# Fitting a nanobody to AP endonuclease

The starting design is a 120-residue nanobody that rests against a helical face of AP endonuclease. Every structure and binding change described here is computed, not measured.

Target sequence: MKINGVELEDLDIYDLEVAERYEKALENLTGIEEKVANKKNSESIRIMCNAVFNIFNTMFGEGTDKKVFGKKVNLLTCMSAIDELVEKTNEKKKEINKFTSKYSPNRAQKRVQKHTK

Starting nanobody: QVQLVESGGGVVQPGRSLRLSCAASGFIYFIRSMGWYRQAPGKQRELVASISIYYGTTNYADSVKGRFTISRDNSKNTMYLQMNSLKPEDTAVYYCATTKYVGPKYKTYWGQGTQVTVSS

Computed backbone of the complex, before any changes:
Amino acid sequence: MKINGVELEDLDIYDLEVAERYEKALENLTGIEEKVANKKNSESIRIMCNAVFNIFNTMFGEGTDKKVFGKKVNLLTCMSAIDELVEKTNEKKKEINKFTSKYSPNRAQKRVQKHTK
Amino acid sequence: QVQLVESGGGVVQPGRSLRLSCAASGFIYFIRSMGWYRQAPGKQRELVASISIYYGTTNYADSVKGRFTISRDNSKNTMYLQMNSLKPEDTAVYYCATTKYVGPKYKTYWGQGTQVTVSS
């Protein structure tokens, strides 16, 4: 898969080890709003970008953050990269869902999903 | 916390247009998507349109396709819903919503809503 213009290994999210590693990687975002609360803007950027760097290193191995981001600590680049990772991981889920829907009971046409409170 | 403020609602005649705006502020990072939902009296809240933040992928309810257009201004963290050829059945409270990453899960945050009334 290509992230921020850098080619990375494709992931099989239906492999248990890959799925668990993906979940562990995304735990870097748990509680991040609290971690940056009352911090200077520069420190907030550092904390949020380091969380993204840790996601990529957990997912693809140590040093991946330097391959993808170089030495730059840029918040918008990090936000874009995490969205790219999530979208491309979900492409595998969408492909499998098409196949299983073809062989599954007819799915009712989409009802607007229930809003939460 | 993210705060969402809707604007642009009002009362219009059938066939006219309105443009809704949703401004996001506060903790606006790690947002996956934004969208518009609506709820008419006595009905369940339904998705009208959504947009993914970085790919711009849009999704629309069948009842609004070809009439409504969702868009986003990334520089302002503002989402828009252009509503053309309005019908009385479009009458509802319209809610802005955003879906954020909270670790490996998602959470949806809601605005307070803006009333759209389409009547003669």
């Amino acid at each position: 898969m290509k992230i921020n213009g850098v080619e990375l290994e494709d992931l099989d999210i239906y492999d248990l080890e890959v799925a668990e590693r993906y979940e562990k990687a995304l735990e870097n975002l748990t509680g991040i709003e609290e971690k940056v609360a009352n911090k200077k803007n520069s420190e907030s950027i550092r904390i949020m970008c380091n969380a993204v760097f840790n996601i990529f290193n957990t997912m693809f191995g140590e040093g991946t953050d330097k391959k993808v981001f170089g030495k730059k600590v840029n918040l918008l680049t990090c936000m874009s990269a995490i969205d790219e990772l999530v979208e491309k991981t979900n492409e595998k889920k969408k492909e499998i869902n098409k196949f299983t829907s073809k062989y599954s009971p007819n799915r009712a046409q989409k009802r607007v999903q229930k809003h939460t409170k | 916390q993210v705060q969402l403020v809707e604007s642009g609602g009002g009362v219009v005649q059938p066939g006219r247009s309105l443009r809704l705006s949703c401004a996001a502020s506060g903790f606006i990072y790690f947002i996956r998507s934004m969208g518009w939902y609506r709820q008419a009296p006595g009905k369940q809240r339904e998705l009208v349109a959504s947009i993914s933040i970085y790919y711009g992928t849009t999704n629309y309810a069948d009842s609004v396709k070809g009439r409504f257009t969702i868009s986003r201004d990334n520089s302002k963290n503002t989402m828009y819903l252009q509503m053309n050829s309005l019908k009385p059945e479009d009458t509802a409270v319209y809610y802005c919503a955003t879906t954020k990453y909270v670790g490996p899960k998602y959470k949806t945050y809601w605005g307070q809503g803006t009333q759209v009334t389409v009547s003669s």

Numbering runs sequentially along each chain. The binder's CDR1 loop sets F27, Y29 and F30 on a hydrophobic target patch that includes I32, M48 and M79. In CDR2, Y54 and Y55 meet the target's acidic D83 and E87. In CDR3, Y101 touches target V86, and P104 lies against target E23, L26 and E27.

Each variant is compared with the reference, the best design so far. All replacements are in the binder.

## 1. I28T

CDR1's I28 makes no consistent target contact. Can polar threonine take its place?

Prediction: The variant ranks far lower and has no reliable binding pose. Contacts do not explain this, though isoleucine may support the loop's shape.

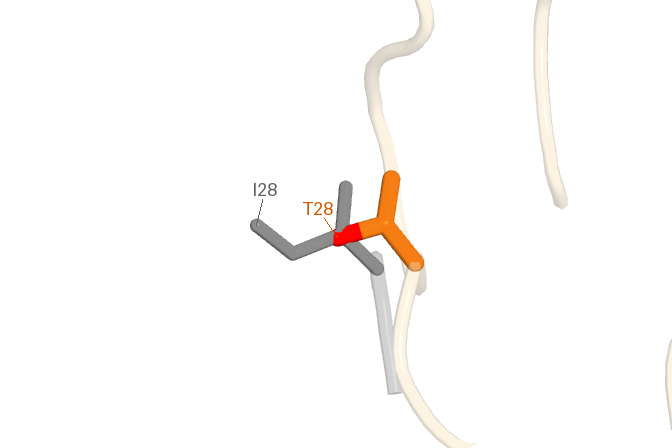
I28T, with no target residue close enough to draw; close-ups show old side chains in gray, new ones in orange and target residues in blue. The close-ups each come from a single predicted structure, whose polar contacts are dashed; a bond that most other predictions lack is treated as absent in the text.

## 2. F27R/Y29F

F27 covers target I32, E33, V36 and M48, while Y29 touches target M48, L75 and M79. What follows from adding a charge and removing a hydroxyl?

Prediction: The pair is very damaging, leaving the nanobody's placement uncertain. Arginine probably suits this greasy patch poorly, but neither replacement is isolated.

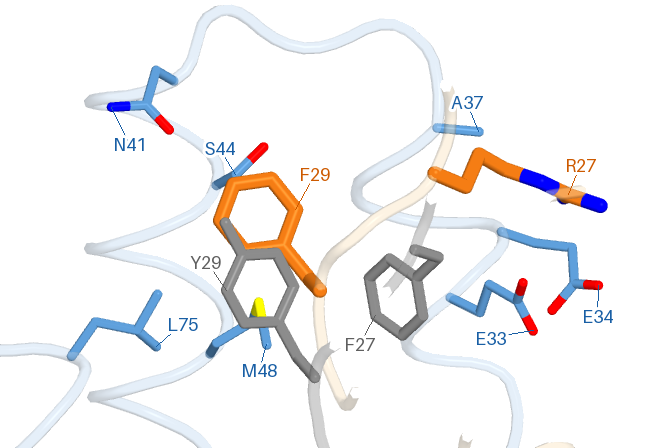
F27R/Y29F beside target E33, M48 and L75.

## 3. Y29I

Can isoleucine stand in for Y29 against target M48, L75 and M79?

Prediction: It scores far below the reference, with no dependable pose. Hydrophobicity alone seems insufficient, so tyrosine's reach or hydroxyl may matter.

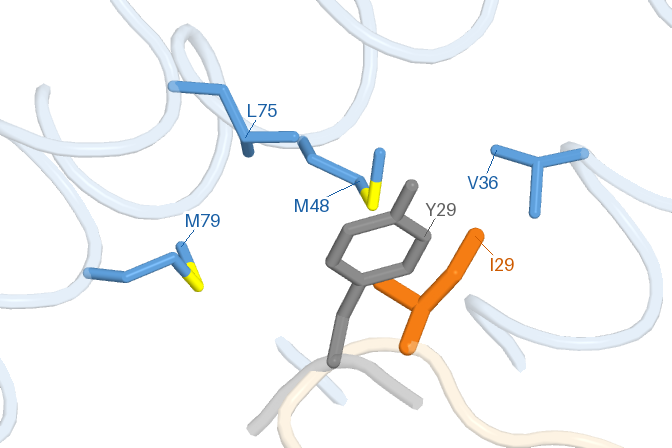
Y29I with target V36, M48, L75 and M79.

## 4. P104R

P104 rests on target E23, L26 and E27. How does arginine fare beside those glutamates?

Prediction: The modelled interaction gets weaker. R104 touches only target E23, forming a salt bridge, and binder R32 gains bridges to target D83 and E87. These contacts do not readily explain the decline.

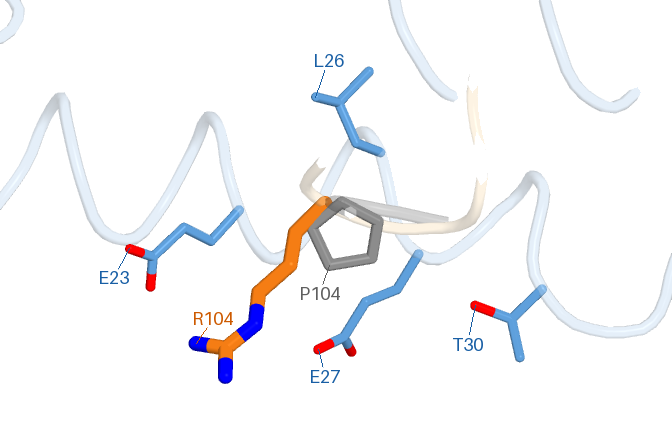
P104R near target E23, L26 and E27.

## 5. K105D

K105 in CDR3 has no persistent target contact. Does reversing its charge matter?

Prediction: K105D ranks higher and becomes the reference. D105 also lacks a steady partner, but binder Y101 now reaches target I82, suggesting an indirect effect through the loop.

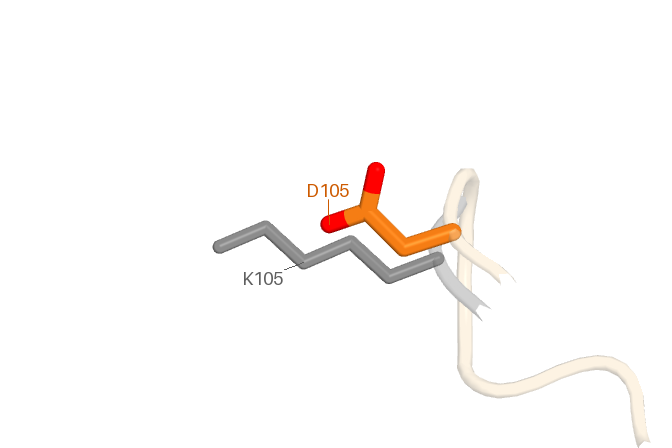
K105D, with no target residue near enough to show.

## 6. F30I/Y54K

F30 nestles among target L29, I32, M48, V52 and M79, and Y54 lies on target M79, S80 and D83. What happens without both rings?

Prediction: Computed affinity is far lower, and no clear pose emerges. Lost hydrophobic packing may outweigh any attraction between lysine and target D83.

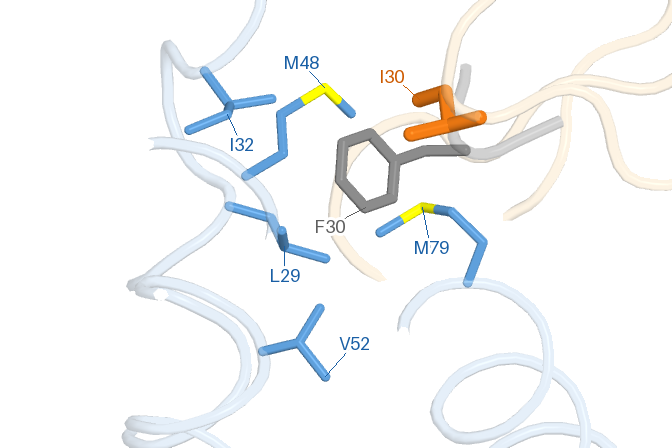
F30I among target L29, I32, M48, V52 and M79.

## 7. I28T

I28 still has no regular target partner. How does threonine fare now that the binder carries D105?

Prediction: It is again very damaging, with the pose unresolved. The repeat is consistent with a structural role for isoleucine.

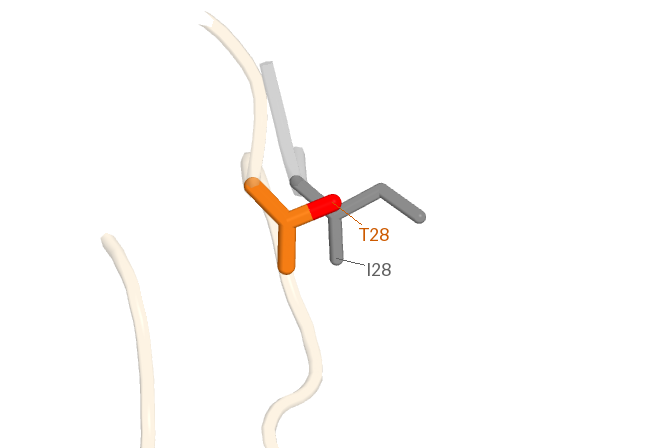
I28T, with no target residue in drawing range.

## 8. Y29M/Y101H

Y29 touches target M48 and L75. Y101 contacts target L29, I82 and V86 and hydrogen-bonds to D83. Can methionine and histidine fill these roles?

Prediction: The variant ranks far lower and cannot be placed with confidence. Losing Y29 is a plausible cause, given Y29I, although histidine may contribute.

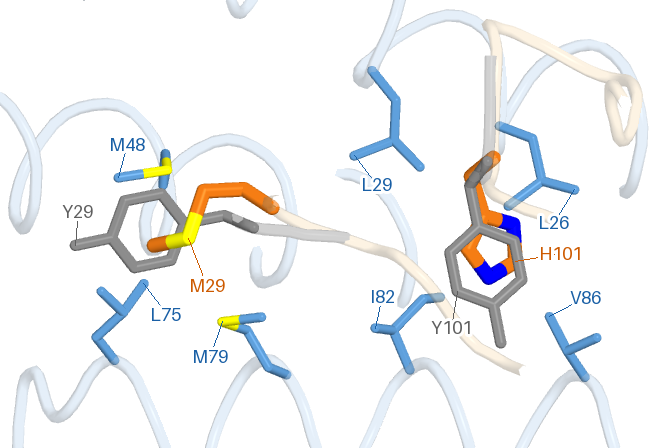
Y29M/Y101H with target L29, M48, L75, I82 and V86.

## 9. F27V/Y55F/Y101W

F27 sits by target I32 and V36, Y55 along target D83, E84 and E87, and Y101 against target L29, I82 and V86. What does reshaping all three do?

Prediction: The modelled interaction gets much weaker, with no trustworthy pose. Valine may underfill its site or tryptophan crowd its own, but their effects cannot be separated.

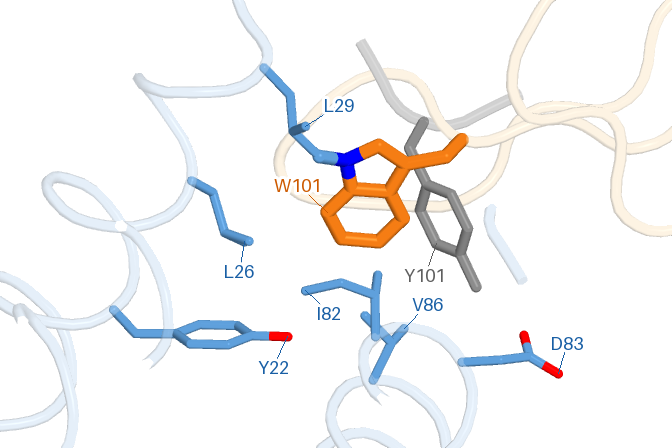
Y101W beside target L29, I82, D83 and V86.

## 10. Y54F/Y55L/Y101I

All three tyrosines contact target D83, Y101 through a hydrogen bond. How do purely hydrophobic side chains compare?

Prediction: Together they are advantageous, and this variant becomes the reference. F54 keeps target M79, S80 and D83, L55 touches target E87, and I101 contacts target L29 and I82.

Elsewhere, binder Y29 gains target M79, binder F30 gains target I82, and binder R32 forms a salt bridge with target D83. The trio may let CDR1 settle more snugly, though no single replacement can take the credit.

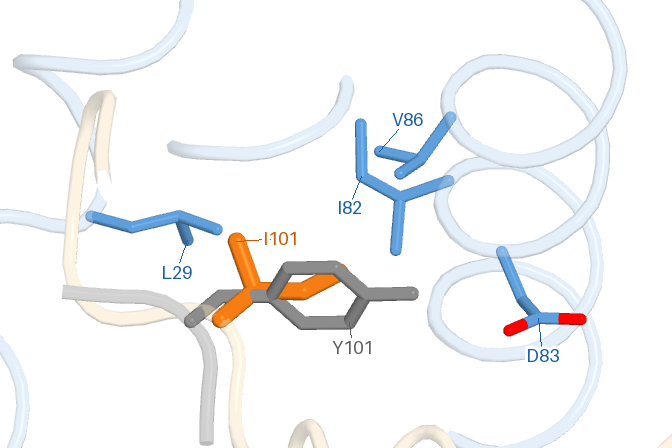
Y101I with target L29, I82, D83 and V86.

## 11. R32Y/F54L

CDR1's R32 forms salt bridges with target D83 and E87 and touches V86. F54 lies on target M79, S80 and D83. Can tyrosine and leucine substitute?

Prediction: The pair scores far below the reference, and its pose is uncertain. Removing a positive charge beside two acids is a likely cost, possibly compounded by losing the ring at 54.

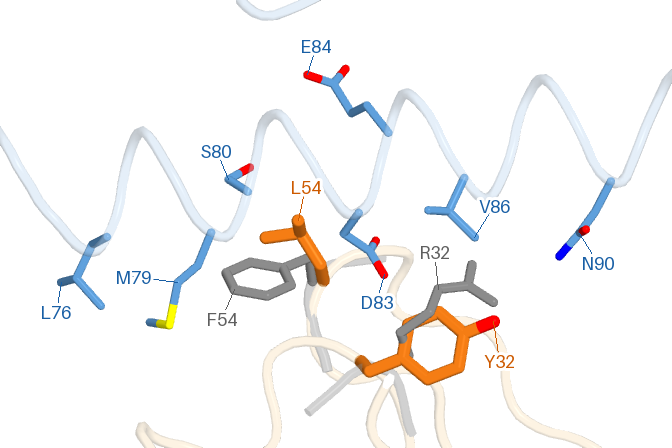
R32Y/F54L laid onto the earlier design's pose, near target M79, S80, D83 and V86.

## 12. R32P

What if proline alone replaces R32, the partner of target D83 and E87?

Prediction: Expected affinity is far lower. The pose shifts, and P32 touches target D83 and V86 without salt bridges. Binder F30 and I101 both lose target I82. New contacts, including a bridge from binder K100 to target E33, apparently cannot compensate.

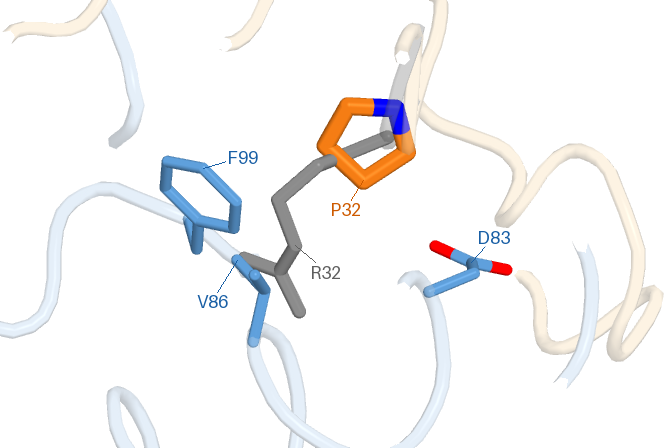
R32P with target D83, V86 and F99, the old binder laid onto the new pose.

## 13. P104Q

P104 still lies against target E23, L26 and E27. What does neutral, polar glutamine do here?

Prediction: It is tolerated, ranking about level, so the reference stays. In a shifted pose, Q104 touches target Y22 and L26 and hydrogen-bonds to K93. Binder Y29 and F30 lose some packing, perhaps offsetting the gains.

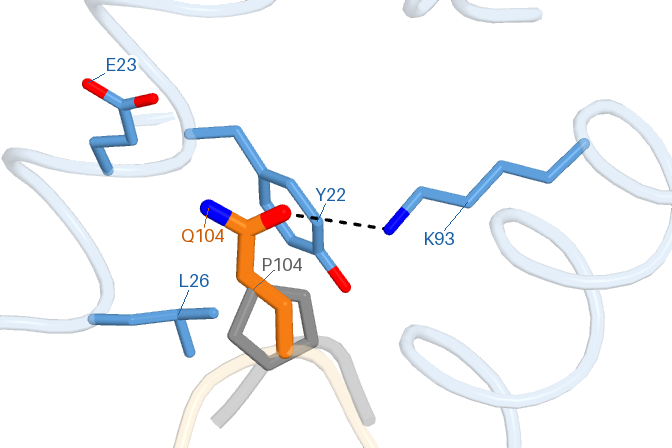
P104Q with target Y22, L26 and K93, the old binder overlaid on the new pose.

## 14. P104A

Can little alanine replace P104 beside target E23, L26 and E27?

Prediction: Modelled affinity is essentially unchanged, and proline is kept. A104 touches only target Y22. Proline's particular contacts seem dispensable, so arginine's earlier penalty may reflect its charge or length.

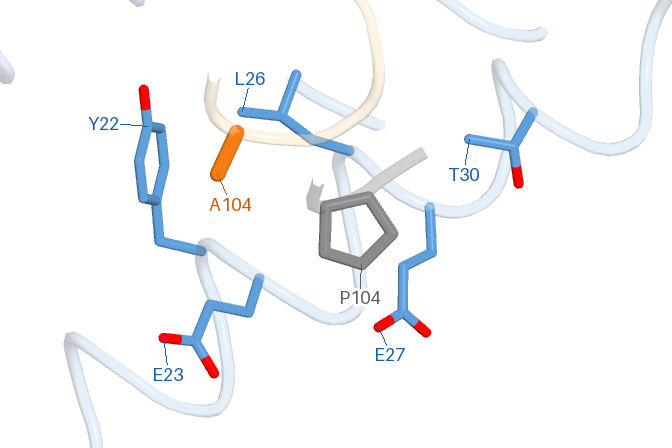
P104A near target Y22, E23, L26 and E27.

## 15. L55Y/D105E

L55 touches target E87, while binder D105 has no steady partner. What comes of restoring tyrosine and lengthening the acid?

Prediction: The variant scores above the reference and takes its place. Y55 only grazes target S80 and E84, and E105 just brushes target K93. The pose shifts, bringing binder R32 and I101 against target D83, and binder P104 against target Y22, while some other contacts lapse. The benefit may lie in this repositioning.

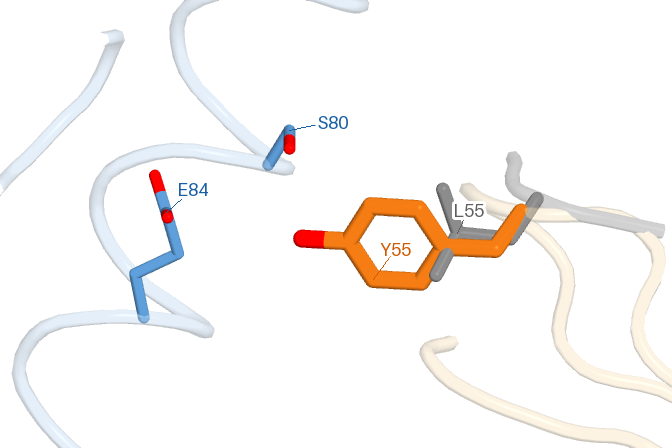
L55Y with target S80 and E84, the old binder laid onto the new pose.

## 16. Y29P/R32P/P104A

Y29 contacts target M48, L75 and M79. R32 bridges to target D83 and E87, and P104 touches target Y22 and L26. How do two CDR1 prolines and a CDR3 alanine fare?

Prediction: The combination is severely damaging and yields no convincing pose. The prolines are the likelier cause, since they remove a ring and a charge while constraining the backbone, and P104A alone is tolerated in an earlier reference.

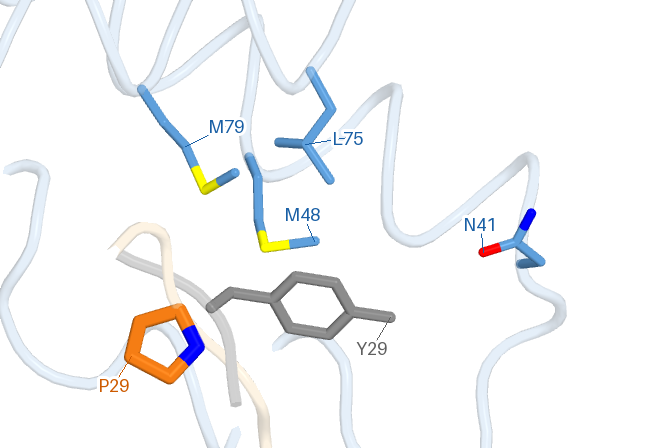
Y29P laid onto the earlier design's pose, beside target M48, L75 and M79.

## 17. Y29F/F54Y

Y29 meets target M48, L75 and M79, and F54 meets target M79, S80 and D83. Does moving a hydroxyl from one ring to the other matter?

Prediction: The variant ranks far lower, with no reliable placement. Earlier references accommodate Y54, so suspicion falls on Y29F, although no hydrogen bond to the target explains a need for that hydroxyl.

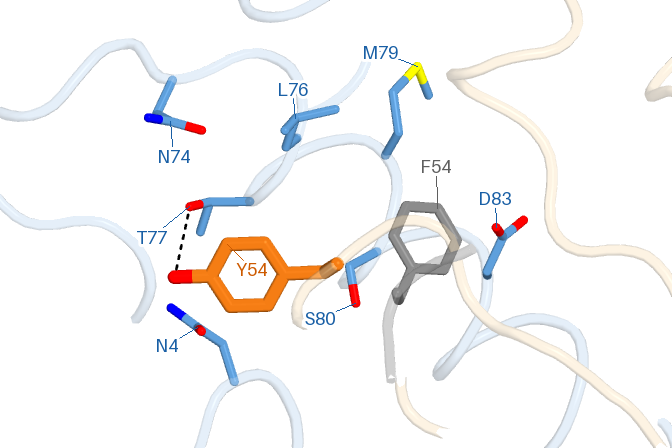
F54Y near target L76, M79, S80 and D83.

## What this target wants

The best design is variant 15, which carries Y54F/Y101I/K105E relative to the start. It ranks far higher than the starting nanobody, and its interface is predicted with confidence.

Final nanobody: QVQLVESGGGVVQPGRSLRLSCAASGFIYFIRSMGWYRQAPGKQRELVASISIFYGTTNYADSVKGRFTISRDNSKNTMYLQMNSLKPEDTAVYYCATTKIVGPEYKTYWGQGTQVTVSS

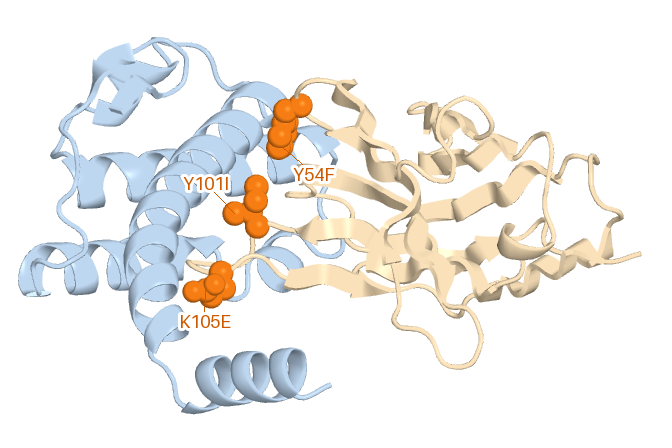
The final complex, with the target pale blue, the binder pale orange and side chains that differ from the start as orange spheres.

The predictions favor aromatic F27, Y29 and F30 in CDR1, covering the target's hydrophobic patch around I32, M48 and M79. Of these, only Y29 is tested alone. They also favor keeping binder I28, despite its lack of steady contacts, and a positive R32 facing target D83 and E87.

Around that core, the favored binder has hydrophobic F54 against target M79 and I101 against target I82, plus Y55 at the edge, all supported only by combined replacements. Binder position 105 does better with an acid than with lysine, while 104 accepts proline, alanine or glutamine.

The predictions argue against arginine at 104, threonine at 28, proline at 32, and combinations that strip CDR1 of its rings or its arginine. Even the conservative Y29F deserves caution, as both variants carrying it rank far lower.